The binder covers a mostly β-strand surface of a WYL domain-containing protein from Thermoactinomycetaceae, where exposed hydrophobic side chains lie among polar and charged ones. The binder is a nanobody, and both chains are numbered sequentially, with no antibody numbering scheme. All structures and binding outcomes here are computed predictions, not measurements.

Target sequence: MVDIVLQQAVRKNEPVEIIYMDNRAGAITQRQIRIYRMTAETVKAYCYERQAVRTFRRDHILAAQRGERRRGSRQ

Starting nanobody: QVQLQESGGGLVQPGGSLRLSCAASGRTFSVLLMSWFRQAPGKEREFVAVASWGGDRTFYADSVQGRFTVSRDDAKNTVYLQMNSLKPEDTAVYYCAITELRGGRIIRTYWGQGTQVTVSS

Co-folded model of the target and the binder:
């Protein structure tokens, strides 16, 4: 499910909202990202919450949903 | 300073349902994620579900999607996990967690002590 959502977001050039594990202690964040490219191990994306390009580990993406920008728009 | 009280665990037959609750007390949280994790014997703790602040976005692990529903009552600082169509592989200690965020950064994560769910076949 997660991989399908990420692949669709790349194909359609749409933002995706992810739940990301920042460390192994179960700390999680919610991020809205626009993906530039994916490898088997990583996702390189603009992170709206950090206003920066970040590299995310694919195995740390716990959930994903198609999303709209949450800041400065209709939300 | 923050206390998490979990309840609703127990023994249930396969196909059954349980509703877990976790109430947070001790301070008011304005921006936070309320989540559920679980840990089965011999396994690492795994993510189950999360509700964003205000409860308008919810996310689920693939293994529980369509069977579990997370919700929250912000007035009571309480998160719920409705678990339907339970399977033996759902047997685990379920943990409530609250992640306090500021500017997209984790300030603190608080953990409950856990509640046992046993699905006996």
């Amino acid at each position: 499910m997660v991989d399908i959502v990420l692949q669709q977001a790349v194909r359609k050039n749409e933002p995706v909202e992810i739940i990301y594990m920042d460390n192994r202690a179960g700390a999680i964040t919610q991020r809205q990202i626009r993906i530039y490219r994916m490898t088997a191990e990583t996702v390189k994306a603009y992170c709206y919450e950090r206003q920066a390009v970040r590299t995310f580990r694919r195995d740390h993406i716990l959930a994903a949903q198609r999303g709209e920008r949450r800041r400065g728009s209709r939300q | 300073q923050v206390q998490l009280q979990e309840s609703g665990g127990g023994l249930v037959q396969p196909g059954g349902s349980l509703r877990l609750s976790c109430a947070a007390s001790g301070r008011t949280f304005s921006v936070l994620l309320m989540s559920w994790f679980r840990q089965a014997p011999g396994k690492e703790r795994e993510f189950v579900a999360v509700a964003s602040w205000g409860g308008d976005r919810t996310f689920y692990a693939d293994s529980v999607q369509g069977r579990f529903t997370v919700s929250r009552d912000d007035a009571k600082n309480t998160v719920y996990l409705q678990m339907n169509s339970l399977k033996p592989e759902d047997t685990a200690v379920y943990y409530c967690a609250i992640t306090e965020l500021r500017g997209g950064r984790i300030i603190r994560t608080y953990w409950g002590q856990g509640t046992q769910v046993t699905v006996s076949s």

At the start, the binder's Phe47, Val50 and Phe59 gather around target Ile19, while its Leu33 and Ile106 rest on target Thr29. Each trial is compared with the parent, the best design up to that point.

## Trial 1: Position 35

What does S35L, in CDR1, do to the design?

Prediction: It comes out far behind and is dropped. Binder Ser35 only grazes target Ile28, and with leucine there is no reliable binding pose. Leucine might seem a natural partner for isoleucine, but this position may have little room.

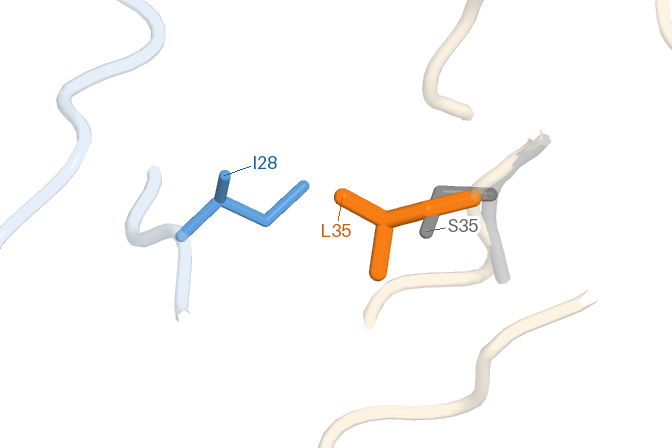
S35L is overlaid on the parent's pose near target Ile28, with the old side chain gray, the new one orange and target residues blue. Throughout, dashed lines are the polar contacts of just the one model drawn; the text follows the consensus of the predictions, so the two can differ.

## Trial 2: Positions 35, 57 and 59

How does S35D/R57I/F59Y fare?

Prediction: The calculation strongly disfavors it, and the parent stays. No dependable pose emerges. In CDR2, isoleucine cannot reproduce Arg57's salt bridge to target Glu17 or its hydrogen bonds to Gln65 and the Arg66 backbone. Aspartate also brings charge near hydrophobic target Ile28, and tyrosine adds a hydroxyl to a well-packed ring. Any of these could be responsible.

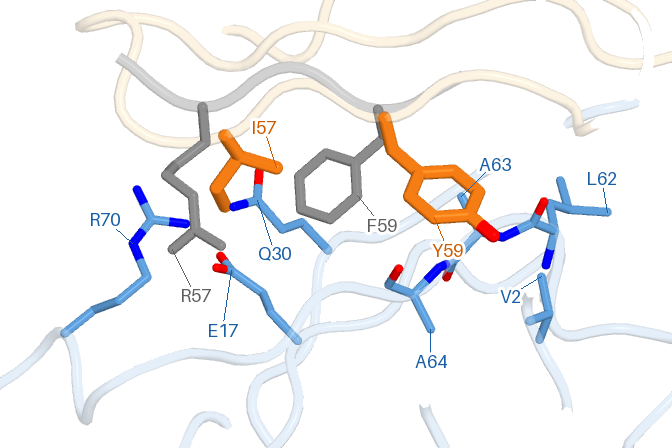
F59Y and R57I are overlaid on the parent's pose near target Glu17, Gln30 and Ala63.

## Trial 3: Positions 35, 52 and 53

What about S35T/S52G/W53F?

Prediction: This variant falls far behind, without a trustworthy pose, and is discarded. In the parent, Ser52 only brushes target Gln30 and Trp53 has no lasting contact. Every replacement of Ser35 accompanies a large setback, which suggests a need for serine, though only leucine is tested alone.

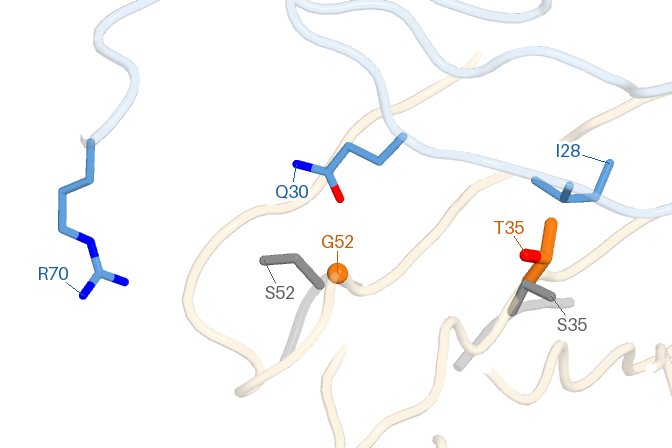
S35T and S52G are shown with target Ile28 and Gln30.

## Trial 4: Positions 59 and 104

What follows from F59V/G104N?

Prediction: It comes out about level and is not kept. The binder adopts a different pose. Phe59 lies against target Glu17, Ile19, Gln30, Ala63 and Gln65, whereas Val59 meets His60 and Leu62. In CDR3, Gly104's backbone hydrogen bond to target Arg31 gives way to Asn104 bonding to the Glu17 backbone and touching Gln65. The tie therefore says little about either substitution in the original pose.

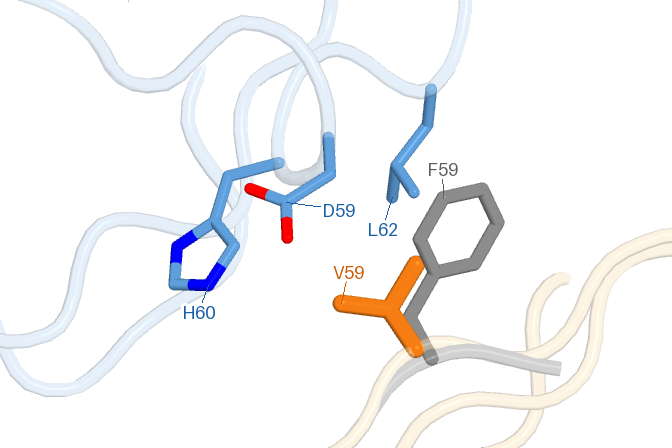
F59V is shown near target His60 and Leu62, with the parent overlaid on the new pose.

## Trial 5: Positions 54, 57 and 109

How does G54F/R57K/T109A compare?

Prediction: It comes out ahead and becomes the parent. Lys57 keeps the salt bridge to target Glu17 and packs against it, without arginine's hydrogen bonds. Position 54 has no stable contact before or after, and position 109 still just grazes target Ala27. These contacts do not explain the gain.

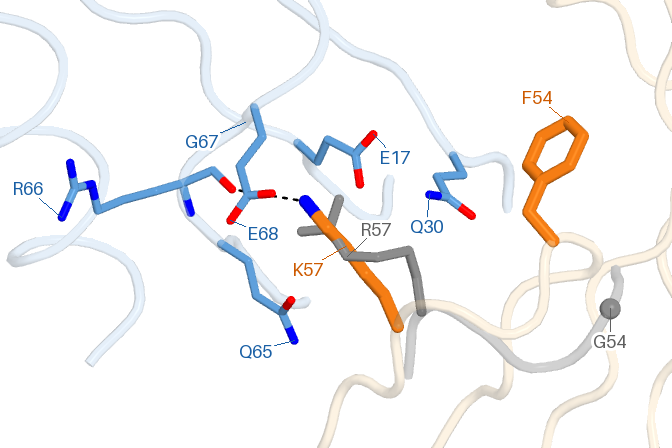
R57K and G54F are shown with target Glu17, Gln65 and Arg66.

## Trial 6: Positions 57, 59 and 105

What is the effect of K57S/F59S/R105Q?

Prediction: It is heavily disfavored and set aside, with no reliable pose. Glutamine removes a positive charge near target Arg50, which could ease repulsion. However, the serines give up both the charge that pairs with target Glu17 and the ring that covers Ile19 and its neighbors, plausibly a greater cost.

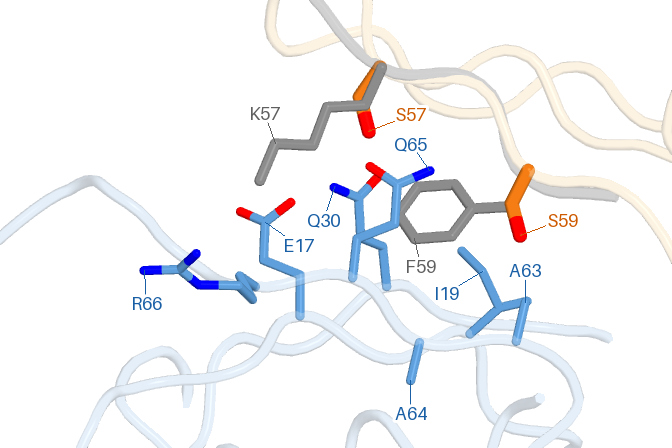
F59S and K57S are overlaid on the parent's pose near target Glu17, Ile19 and Gln65.

## Trial 7: Position 53

Does W53K matter?

Prediction: The calculation is essentially indifferent, so the parent stays. Neither tryptophan nor lysine at this CDR2 position holds a contact with the target, which probably explains why such different chemistry is tolerated.

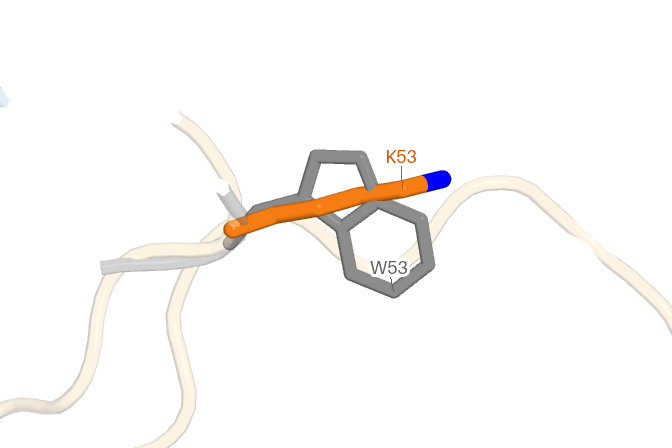
W53K is shown with no target residue close enough to draw.

## Trial 8: Position 57

What happens with the reversion K57R?

Prediction: It roughly ties, and lysine stays. Arginine retains the salt bridge to target Glu17, adds hydrogen bonds to Gln65 and the Arg66 backbone, and touches Arg69. More contacts need not mean stronger predicted binding. The tie also suggests that the gain in trial 5 owes more to G54F or T109A.

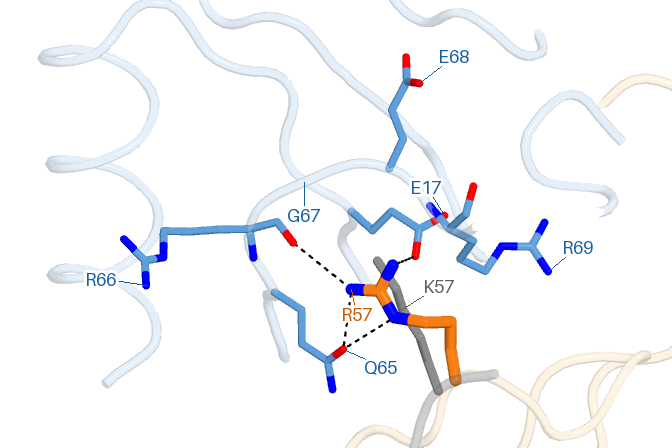
K57R is shown with target Glu17, Gln65, Arg66 and Arg69.

## Trial 9: Position 101

How does L101E, in CDR3, perform?

Prediction: The calculation favors it, and it is carried forward. Leu101 packs against target Thr29, whereas Glu101 forms a salt bridge with Arg31. Matching that positive charge is the likely benefit, though binder Arg105 and Ala109 also settle against target Arg50 and Ala27, respectively.

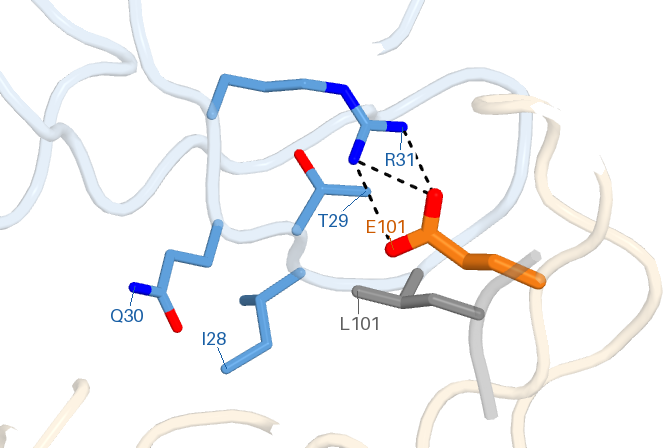
L101E is shown with target Thr29 and Arg31.

## Trial 10: Position 106

What does I106P change?

Prediction: The result is about even, and isoleucine stays. Proline still rests on target Asp22 and Thr29, trading Ala25 for Ala27, while contacts elsewhere come and go. Either nonpolar side chain seems able to cover this patch.

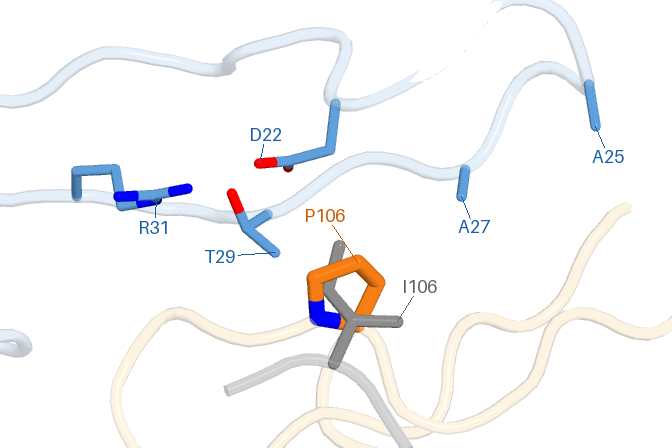
I106P is shown with target Asp22, Ala25, Ala27 and Thr29.

## Trial 11: Positions 57 and 59

Where does K57R/F59Y land?

Prediction: It lands behind the parent and is dropped. Arg57 forms salt bridges with target Glu17 and Glu68, and Tyr59 hydrogen-bonds to Glu17. Yet the ring leaves Gln30 and Ala64, binder Val50 loses target Ile28, and binder Thr58 loses its backbone hydrogen bond to Gln65. Since K57R alone is neutral in an earlier parent, the added hydroxyl is the likelier cause.

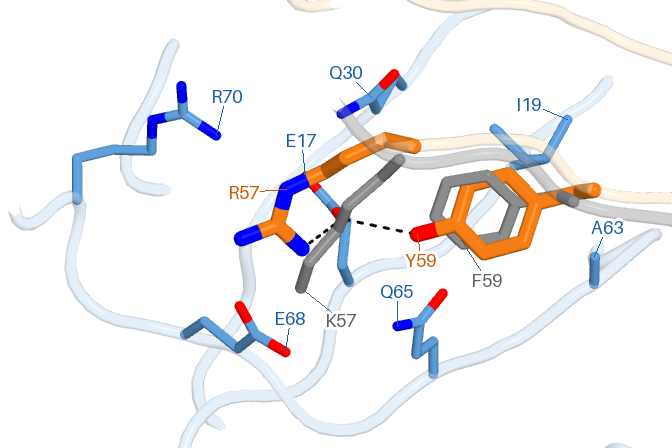
F59Y and K57R are shown with target Glu17, Ile19, Gln65 and Glu68.

## Trial 12: Positions 33 and 56

How is L33P/D56T received?

Prediction: It is disfavored, leaving the parent in place. Leu33 in CDR1 spans target Ile28, Thr29 and Gln30, but proline only skims Gln30. The binder's Phe37, Val50 and Thr58 also lose contacts. Position 56 makes no stable contact either way, so lost packing at 33 is the more plausible explanation.

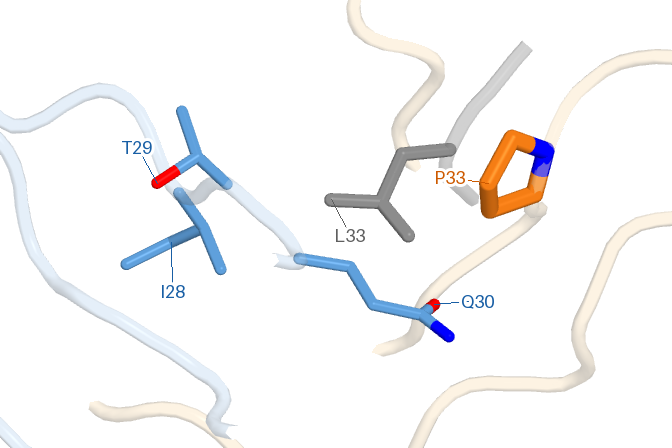
L33P is shown with target Ile28, Thr29 and Gln30.

## Trial 13: Positions 55 and 56

Does G55R/D56Y make a difference?

Prediction: It finishes about level and is not adopted. Neither CDR2 position engages the target before or after, so the larger side chains apparently have nothing to grip. Binder Lys57 loses a hydrogen bond to the target Arg66 backbone at no evident cost.

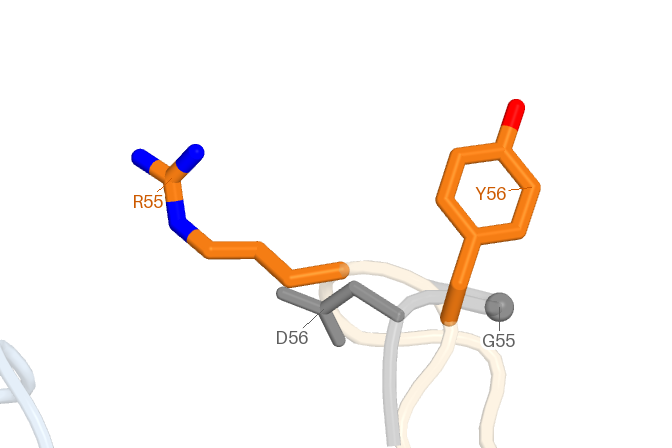
G55R and D56Y are shown with the parent overlaid on the new pose and no target residue close enough to draw.

## Trial 14: Positions 33 and 104

What comes of L33E/G104E?

Prediction: It trails by a wide margin and is discarded. Glu33 still touches target Ile28 and Thr29 but loses Gln30 and sets a charge beside a hydrophobic side chain. Glu104 lacks glycine's backbone hydrogen bond to target Arg31, and binder Glu101 loses its salt bridge there too. Either substitution could be to blame, and an acid's value evidently depends on placement.

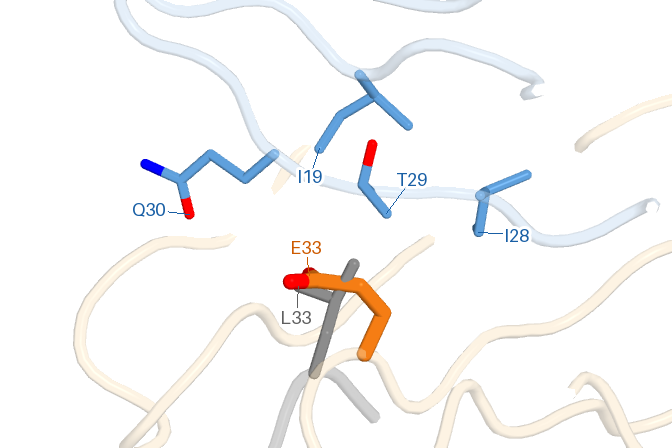
L33E is shown with target Ile19, Ile28, Thr29 and Gln30.

## Trial 15: Position 101

How does E101D compare?

Prediction: The two come out about equal, and glutamate stays. The shorter aspartate still forms the salt bridge with target Arg31, suggesting that charge matters more than length here.

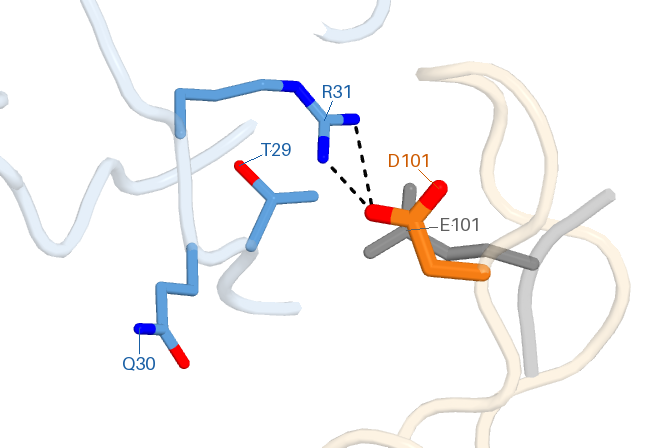
E101D is shown with target Thr29, Gln30 and Arg31.

## Trial 16: Positions 53 and 99

What does W53K/T99H do?

Prediction: The pair is favored and becomes the parent. In CDR3, His99 keeps threonine's packing on target Ile28 and its hydrogen bond to that residue's backbone, and extends onto Ala27. Binder Ile106 also gains Ile28, although a few contacts elsewhere lapse. Lys53 loses tryptophan's faint touch on target Gln30. Because W53K alone is neutral in an earlier parent, histidine is the probable source of the gain.

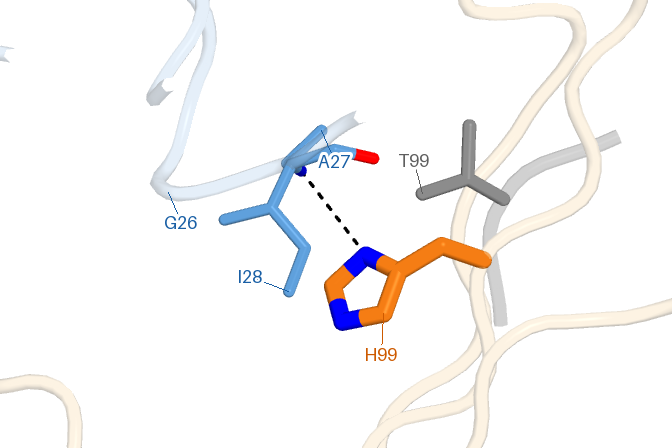
T99H is shown with target Gly26, Ala27 and Ile28.

## The resulting design

The best design carries W53K/G54F/R57K/T99H/L101E/T109A. It comes out far ahead of the start in the prediction, with a confidently modelled interface.

Final nanobody: QVQLQESGGGLVQPGGSLRLSCAASGRTFSVLLMSWFRQAPGKEREFVAVASKFGDKTFYADSVQGRFTVSRDDAKNTVYLQMNSLKPEDTAVYYCAIHEERGGRIIRAYWGQGTQVTVSS

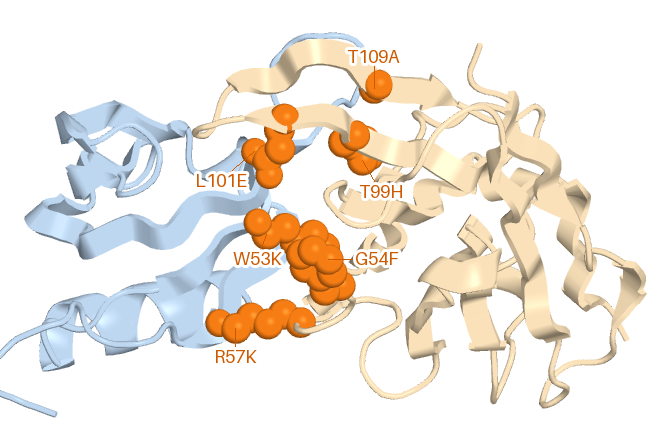
The final complex shows the target in pale blue, the binder in pale orange and the changed side chains as orange spheres.

## What this target wants

The predictions favor nonpolar cover over target Ile19 and the stretch from Ala27 to Gln30, supplied by the binder's Leu33, Phe47, Val50, Phe59 and Ile106, with proline tolerated at 106. Histidine appears to suit position 99, where it combines packing with a hydrogen bond to the target backbone. Backbone hydrogen bonds from binder Thr58 to target Gln65 and from binder Gly104 to target Arg31 persist from the start.

The calculation also favors complementary charge: lysine or arginine at 57 facing target Glu17, and glutamate or aspartate at 101 near target Arg31. In the final model, Glu101 instead packs on Thr29 and bonds to the Gln30 backbone, so that salt bridge may not be its only role.

Binder positions 53 to 56 make little contact and appear permissive. The disfavored designs replace Ser35, put proline or glutamate at 33, tyrosine or serine at 59, or glutamate at 104, or remove the positive charge at 57. These are best avoided, though only S35L is tested on its own.